# Nanobody substitutions against maleylpyruvate isomerase

The target was maleylpyruvate isomerase from Pseudomonadota.

Target sequence: MADTPALTLHSYWRSSAAYRVRIALALKGLPYRQVTWHMVKGEHQQPAYRSLAPFGLVPMLEIDGLRLQQSLAIIEYLDERHPGAPLLPADPALRAQARALAQLIACEMHPLNNLRALKRLRAQFGADDEQIQDWYRHWCAEGFQAFEAALPAAQDGGYALGDAPTLVECYLIPQVYNALRYGADLAPFERVRALVQACAGLPAFEAARPENQPDAPQSAAA

Starting nanobody sequence: QVQLQESGGGSVQAGGSLTLSCAASGYSDGYLYMGWFRQAPGKENEGVAAINIEVDSTTYADSVKGRFTISRDNAKDTVYLRMNSLKPEDTAIYYCASFDGPFYFRSKYAYWGQGTQVTVSS

Predicted complex (target, then binder):
């Protein structure tokens, strides 16, 4: 029998933040077990999960006797603990750029468009779905425009910071996935589209796709 | 696999009301939207109403705003289309769908019901 993996990821297949961590784990070739919590049904807010992760957020990674929360903290720990296939550049200036691009998504795009924000727009202001979609696409366009303006000059390797995906792609790909679900127009964002295409060719990104997770619809086949 | 079963179609006089329902089975919460599309004779399929299953926000085609209401019963995985003030122009086969993407987008990530006929006599 195969040994139980040392790592346990608490996840939901459509969680953008969990998706970031799945990409990082796959790029590092680290096997992990998934424990899933259905966020639309509110399982992440039940006492069973909150006793493990008091803020009721996915992802949470069990590693080295720790329960790590927040996708950036998790990915930086993985990168320090398992230095193969680095996700952060060694150079401090490039490392700062990688973090800035990731934080643009984590701090300036994701919170404006996360589920609780959209629910509040509906509950407080009576937003219909056209208004929700317009809100969502607006902040996607603002964020992707800023992301493209902040990217370093194109590099020969085809990824944001060189010849391999990094933290930048770990954050970008899940954000694009959600943007497309809401019908965002990515045609103006040529460099974003090129990065998405480059990552789609990699097995690690395919394995991390929400549709390939054990709690996804149609993922029950043996 | 997701399966969608429509019910509630039939014939009514103009000005009348009908309520359609769509029962989902399987893993139906995987897609962002559930909704209703219709196809009148000789016409292309068009979106009628949709509900975002994560937010419960709704959208309607302009031709049905104020007359039709979409709602959802989370406990039963069932979506309803209450149709009031029906007009002969509402005559069509009505299809339930589960889908991602914009309201009019027919994506490969959609499941469709078999359809139910609505006929509105003048």
């Amino acid at each position: 029998m195969a040994d139980t993996p040392a790592l346990t990821l608490h996840s939901y297949w459509r969680s953008s933040a969990a998706y970031r961590v799945r990409i990082a784990l796959a790029l590092k070739g680290l096997p992990y077990r998934q424990v899933t919590w259905h966020m639309v049904k509110g399982e992440h807010q039940q006492p069973a999960y909150r006793s493990l992760a008091p803020f009721g957020l996915v992802p949470m990674l069990e590693i080295d006797g720790l329960r790590l929360q927040q996708s950036l903290a998790i990915i930086e720990y993985l990168d320090e603990r398992h230095p193969g296939a680095p996700l952060l550049p060694a150079d401090p200036a490039l490392r700062a750029q990688a973090r800035a691009l990731a934080q643009l998504i984590a701090c300036e795009m994701h919170p404006l468009n996360n589920l609780r924000a959209l629910k509040r727009l509906r509950a407080q202001f009576g937003a219909d779905d056209e208004q929700i979609q317009d809100w969502y696409r607006h902040w996607c366009a603002e964020g992707f425009q800023a992301f493209e303006a902040a990217l370093p000059a194109a590099q020969d390797g085809g990824y944001a910071l060189g010849d391999a995906p990094t933290l930048v792609e770990c954050y970008l790909i899940p954000q694009v996935y959600n943007a497309l679900r809401y019908g965002a127009d990515l045609a103006p964002f040529e460099r974003v589209r090129a990065l998405v295409q480059a990552c789609a060719g990699l097995p690690a990104f395919e394995a991390a796709r929400p549709e390939n997770q054990p709690d996804a619809p149609q993922s029950a086949a043996a | 696999q997701v399966q969608l079963q429509e019910s509630g179609g039939g014939s009514v006089q103009a000005g009348g009301s009908l309520t359609l329902s769509c029962a989902a089975s399987g893993y139906s919460d995987g897609y962002l939207y559930m909704g209703w599309f219709r196809q009148a004779p000789g016409k292309e399929n068009e979106g009628v109403a949709a509900i975002n299953i994560e937010v419960d926000s709704t959208t309607y085609a302009d031709s049905v705003k104020g007359r039709f209401t979409i709602s959802r019963d989370n406990a039963k995985d069932t979506v309803y289309l209450r149709m009031n003030s029906l007009k002969p122009e509402d005559t069509a086969i009505y299809y339930c769908a589960s889908f991602d993407g914009p309201f009019y987008f027919r994506s490969k990530y959609a499941y469709w019901g078999q359809g139910t006929q609505v006929t509105v006599s003048s």

All structures and binding effects described here were computed, and would need to be confirmed by experiment.

## The loops around Arg14 and Arg181

The first trial combined Asn52Phe in the nanobody's CDR2 with Asp100Gln in CDR3 (numbered sequentially along the chain). Asn52 had hydrogen-bonded to the target's Tyr182, and Asp100 had formed salt bridges with its Arg14 and Arg181. The predicted effect was strongly negative, and the starting sequence remained the working design. The variant could not be placed reliably on the target. Losing a negative charge beside the arginines was a plausible cause, but so was putting a bulky ring in place of a small polar side chain.

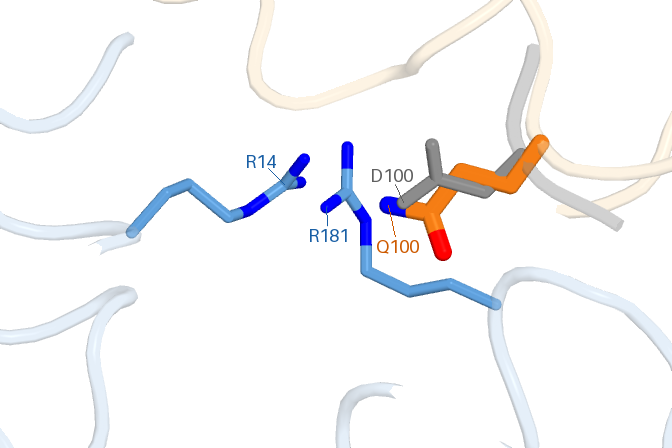
Asp100Gln near the target's Arg14 and Arg181, with the variant laid onto the earlier pose (old side chain gray, new one orange, target residues blue). Throughout, dashed lines are the polar contacts of just the one model drawn; the text goes by what most predictions agree on, which may be fewer bonds.

The second trial paired Tyr31Ser in CDR1 with Ala110Asp in CDR3. Tyr31 had only grazed the target's Arg14 and Gln218, while Ala110 had no lasting contact. Together they were expected to enhance affinity, and both entered the working design. Neither new residue engaged the target steadily, but contacts shifted elsewhere. The binder's Asn52 gained a hydrogen bond to Asp129, Val55 replaced Asp56 in a backbone hydrogen bond to Arg122, and Lys65 lost its salt bridge with Glu130. The nanobody may have settled slightly differently, though neither substitution could be credited individually.

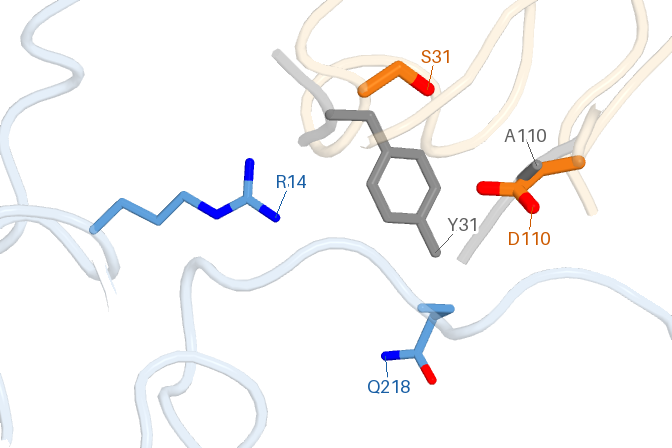
Tyr31Ser and Ala110Asp, shown with the target's Arg14 and Gln218.

Next came Gly30Ser, at a CDR1 residue whose backbone hydrogen-bonded to the target's Arg14. Predicted affinity was essentially unchanged, and the glycine stayed. Serine kept the backbone bond and rested against Pro217. The binder's Gly101 also gained a backbone hydrogen bond with Arg181, while Val55 lost touch with Ile132, so gains and losses may have cancelled.

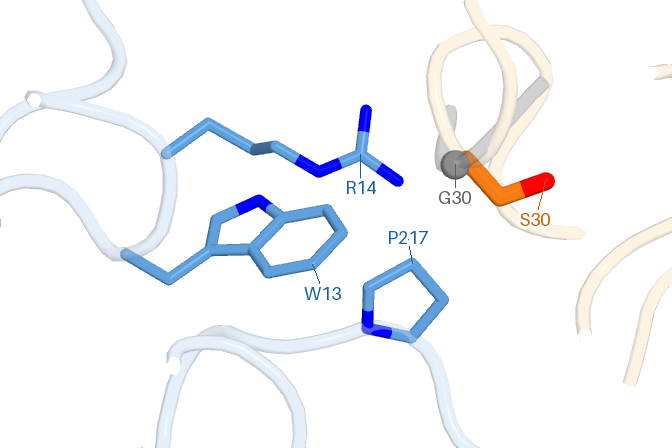
Gly30Ser beside the target's Trp13, Arg14 and Pro217.

Tyr104Phe removed the hydroxyl from a CDR3 residue that had no stable contact with the target. The predicted effect was neutral, so it was not adopted. Phenylalanine made no stable contact either, and the hydroxyl appeared to be dispensable.

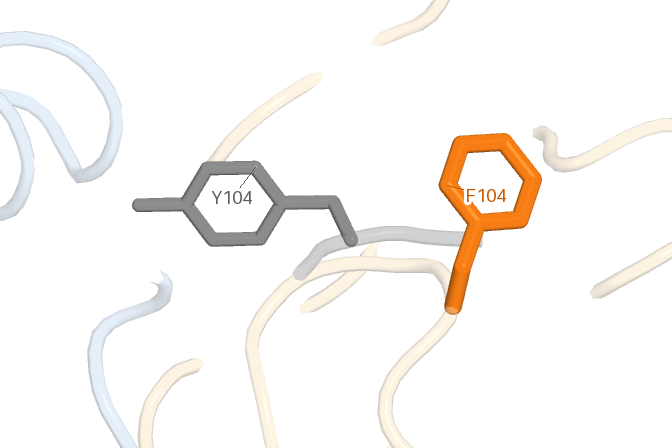
Tyr104Phe, with the old binder laid onto the new pose and no target residue close enough to draw.

## The helical face and the target's tail

The fifth trial combined Tyr33Asn in CDR1 with Tyr111Asn in CDR3. Tyr33 had lain against the target's Asp129 and hydrogen-bonded to it and to Gln133. Tyr111 had rested on Ala220, near the target's C-terminus, and hydrogen-bonded to its backbone. This pair was expected to reduce affinity sharply and was dropped. No dependable binding arrangement emerged. Asparagine can form hydrogen bonds, but it probably lacked the reach and packing surface needed at one or both positions.

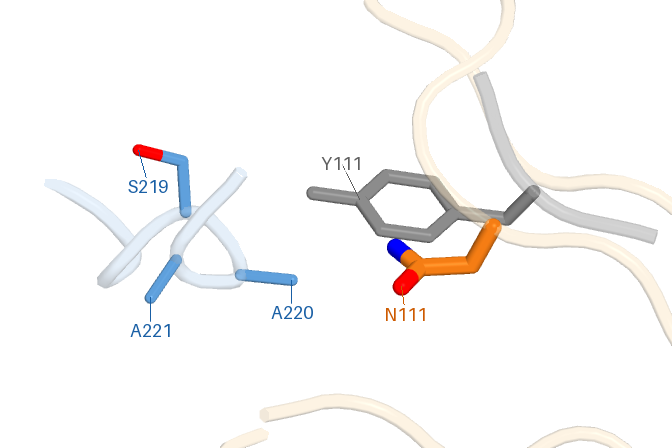
Tyr111Asn next to the target's Ser219, Ala220 and Ala221.

Val55Trp enlarged a CDR2 residue that nestled against the target's Leu118, Arg122 and Ile132, with its backbone hydrogen-bonded to Arg122. Its predicted effect was severely negative, and valine was retained. The model found no convincing position for the variant. Although tryptophan is hydrophobic, its indole was probably too large for the space among these helical residues.

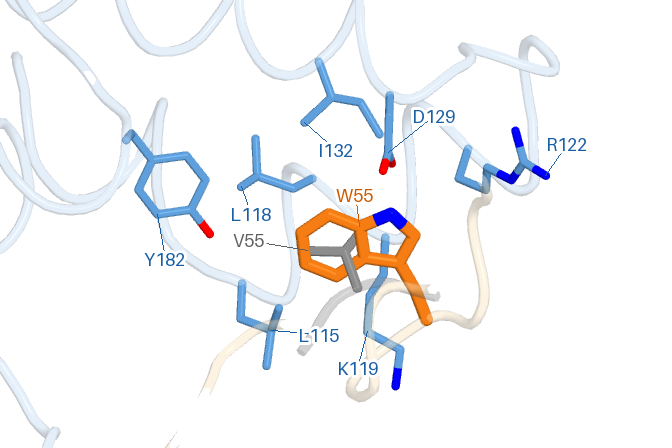
Val55Trp among target residues including Leu118, Arg122 and Ile132.

Leu32Asp in CDR1 was then tried with Pro102Trp in CDR3. Leu32 had leaned on the target's Arg181 and Tyr182, and Pro102 on Tyr182 and Gly183. Little change in affinity was expected, and the working design stood. Asp32 formed salt bridges with Arg14 and Arg181, and Trp102 lay against Gln133. However, the binder's Asn52 lost its hydrogen bonds to Asp129 and Tyr182, and Val55 no longer packed against Arg122. The arginines seemed to accommodate another carboxylate, but the accompanying losses may have offset any benefit.

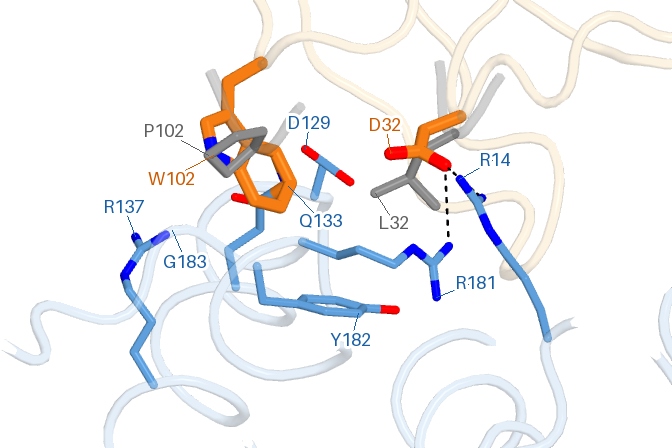
Leu32Asp and Pro102Trp, with target residues including Arg14, Gln133, Arg181 and Tyr182.

The eighth trial joined Asp29Glu in CDR1 to Asn52Asp in CDR2. Asp29 had hydrogen-bonded to the target's His38, and Asn52 to Asp129 and Tyr182. A large reduction in affinity was predicted, and neither was kept. The variant had no well-defined placement, conservative as both substitutions looked. A carboxylate at position 52 might have been repelled by Asp129, or the longer glutamate might have fitted poorly near His38.

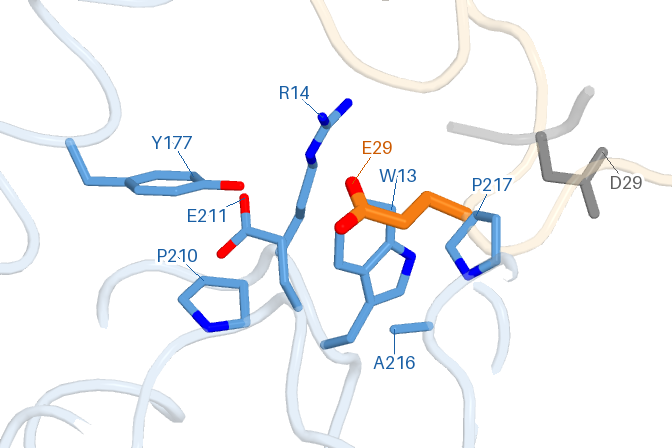
Asp29Glu, with the variant laid onto the earlier pose, near target residues including Trp13, Arg14 and Pro217.

Val55Gln returned to the valine seated against the target's Leu118, Arg122 and Ile132. It was expected to reduce affinity greatly, so valine stayed. Again, no trustworthy complex was obtained. Glutamine is longer and more polar than valine, and together with the tryptophan result this suggested that the site suited a compact, nonpolar side chain.

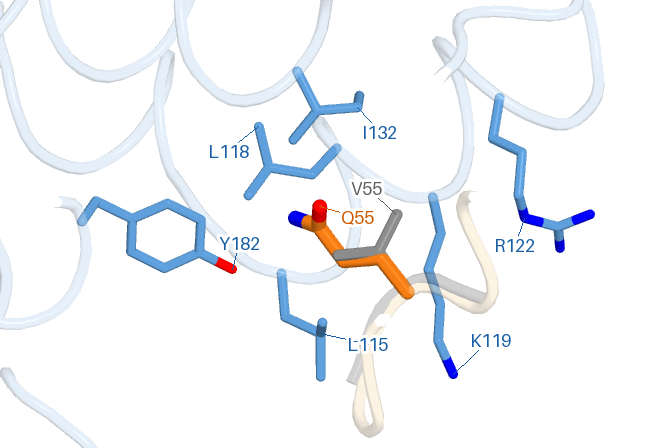
Val55Gln, with the variant laid onto the earlier pose, among target residues including Leu118, Arg122 and Ile132.

## CDR3 and the surfaces near Arg181 and Asp129

The tenth trial combined Leu32Ile with Asp100Leu. Leu32 had contacted the target's Arg181 and Tyr182, and Asp100 had paired with Arg14 and Arg181. The predicted effect was markedly negative, and the pair was set aside. Ile32 packed only against Arg181, which Leu100 scarcely reached. The binder's Glu54 picked up a salt bridge with Arg14, while Gly30 lost its backbone bond to that arginine. As in the first trial, losing the Asp100 charge was a likely cause, although it was never tested alone.

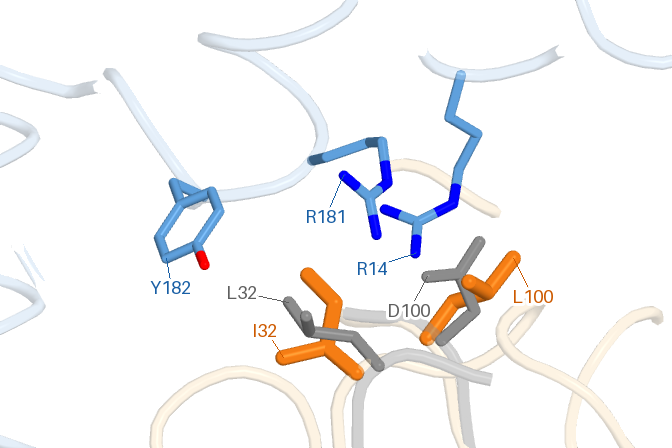
Leu32Ile and Asp100Leu beside the target's Arg14, Arg181 and Tyr182.

Tyr104Lys placed a positive charge where the CDR3 tyrosine had no persistent partner on the target. No appreciable effect on affinity was predicted, and it was not carried forward. Lysine found no partner either, consistent with a position outside the contact surface.

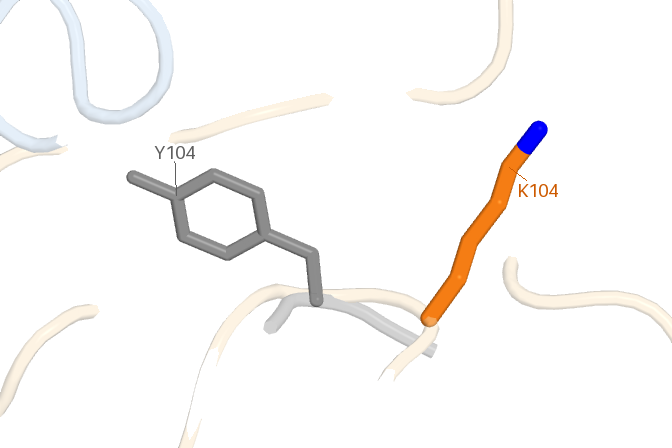
Tyr104Lys, with the old binder laid onto the new pose and no target residue within drawing range.

Asp29Tyr was next paired with Ser57Asn in CDR2. Asp29 had hydrogen-bonded to the target's His38, while Ser57 had sat against Asp129 and hydrogen-bonded to it. Affinity was expected to fall steeply, and both original residues remained. The nanobody could not be positioned with confidence. Either larger side chain could have disrupted a close polar contact, and the trial did not distinguish between them.

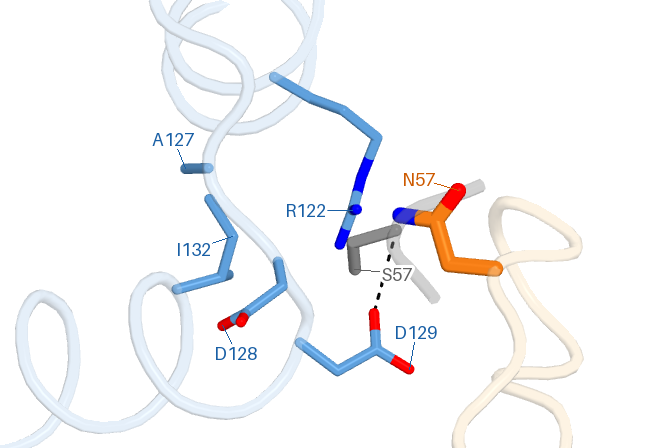
Ser57Asn near target residues including Arg122, Asp128 and Asp129.

Tyr104Thr put a small, branched residue in place of the same CDR3 tyrosine, which lacked steady target contacts. The predicted effect was positive, and the substitution joined the working design. Threonine made no steady contact, and the binder's Asn52 lost its hydrogen bond to Asp129, so the contacts did not explain the gain. Since phenylalanine and lysine had been neutral, threonine's compact shape may have influenced the loop's conformation.

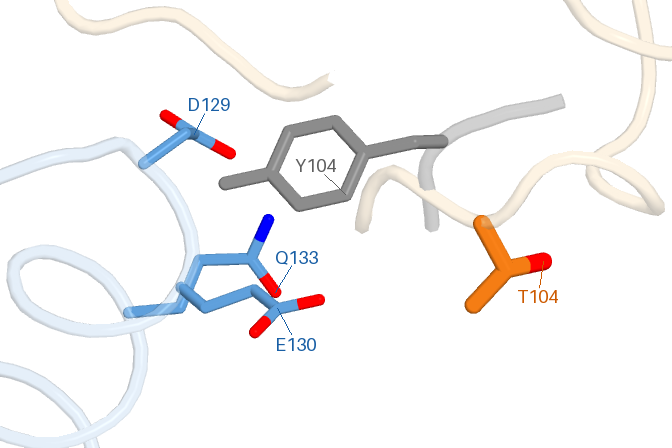
Tyr104Thr, shown with the target's Asp129, Glu130 and Gln133.

Ser31Phe was then combined with Ser57Ala. Ser31 had no regular contact with the target, whereas Ser57 packed against and hydrogen-bonded to Asp129. The combination was expected to reduce affinity and was not retained. Phe31 merely brushed the target's Ser219, and Ala57 still touched Asp129 but could not supply the side-chain hydrogen bond. Either substitution might have been responsible.

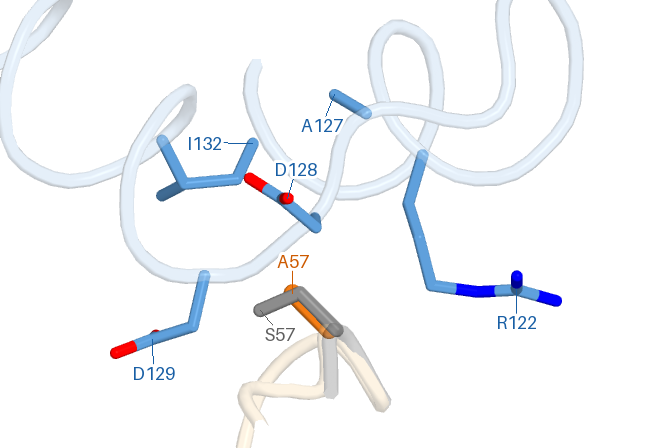
Ser57Ala from the paired variant, near target residues including Arg122, Asp128 and Asp129.

Ser57Ala was also tried alone, removing the hydroxyl from the serine bonded to the target's Asp129. Here too the predicted effect was negative, and serine was kept. Alanine packed against Asp128 and Asp129 without a hydrogen bond. The hydroxyl therefore appeared to matter, and its loss could have accounted for the preceding result without any harm from Phe31.

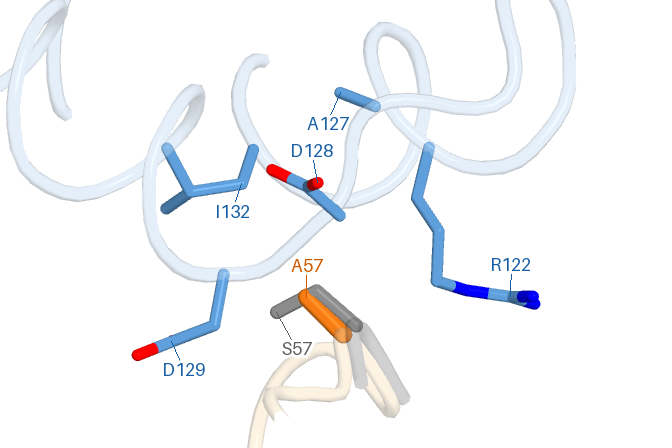
Ser57Ala alone, near target residues including Asp128, Asp129 and Ile132.

## The interface as a whole

The best design carried Tyr31Ser, Tyr104Thr and Ala110Asp. It was expected to have much higher affinity than the starting nanobody, although confidence in its modelled interface was only moderate.

Final nanobody sequence: QVQLQESGGGSVQAGGSLTLSCAASGYSDGSLYMGWFRQAPGKENEGVAAINIEVDSTTYADSVKGRFTISRDNAKDTVYLRMNSLKPEDTAIYYCASFDGPFTFRSKYDYWGQGTQVTVSS

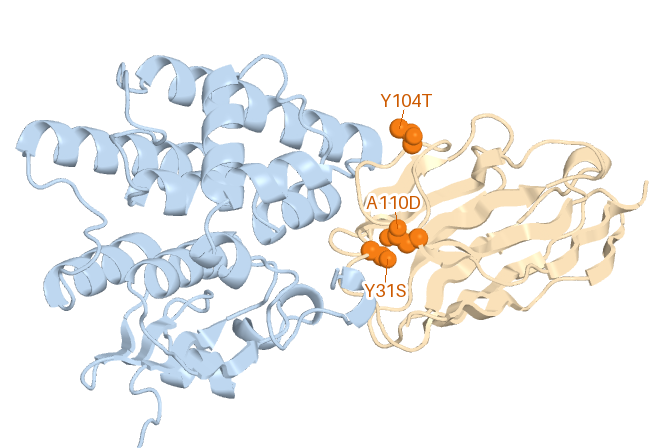
The final complex, with the target pale blue, the binder pale orange and the side chains that differ from the start as orange spheres.

The predictions favored a compact hydrophobic residue at binder position 55, against the target's Leu118, Arg122 and Ile132, and a small hydrogen-bond donor at 57, facing Asp129. That aspartate also engaged the binder's Tyr33, Thr59 and the backbone of Thr58. Around the target's Arg14 and Arg181, acidic side chains appeared suitable, supplied by Asp100 and Glu54, while Leu32 and Pro102 packed against Tyr182.

The predictions also favored keeping the binder's Asp29 for His38, Asn52 for Tyr182, and the tyrosines at 33 and 111, though these, like Asp100, were changed only in pairs. They argued against bulky or long polar residues at 55, removing the hydroxyl at 57 and, less directly, neutralizing position 100. The predicted gains came from leaving this contact network largely intact and changing residues that made little or no contact with the target.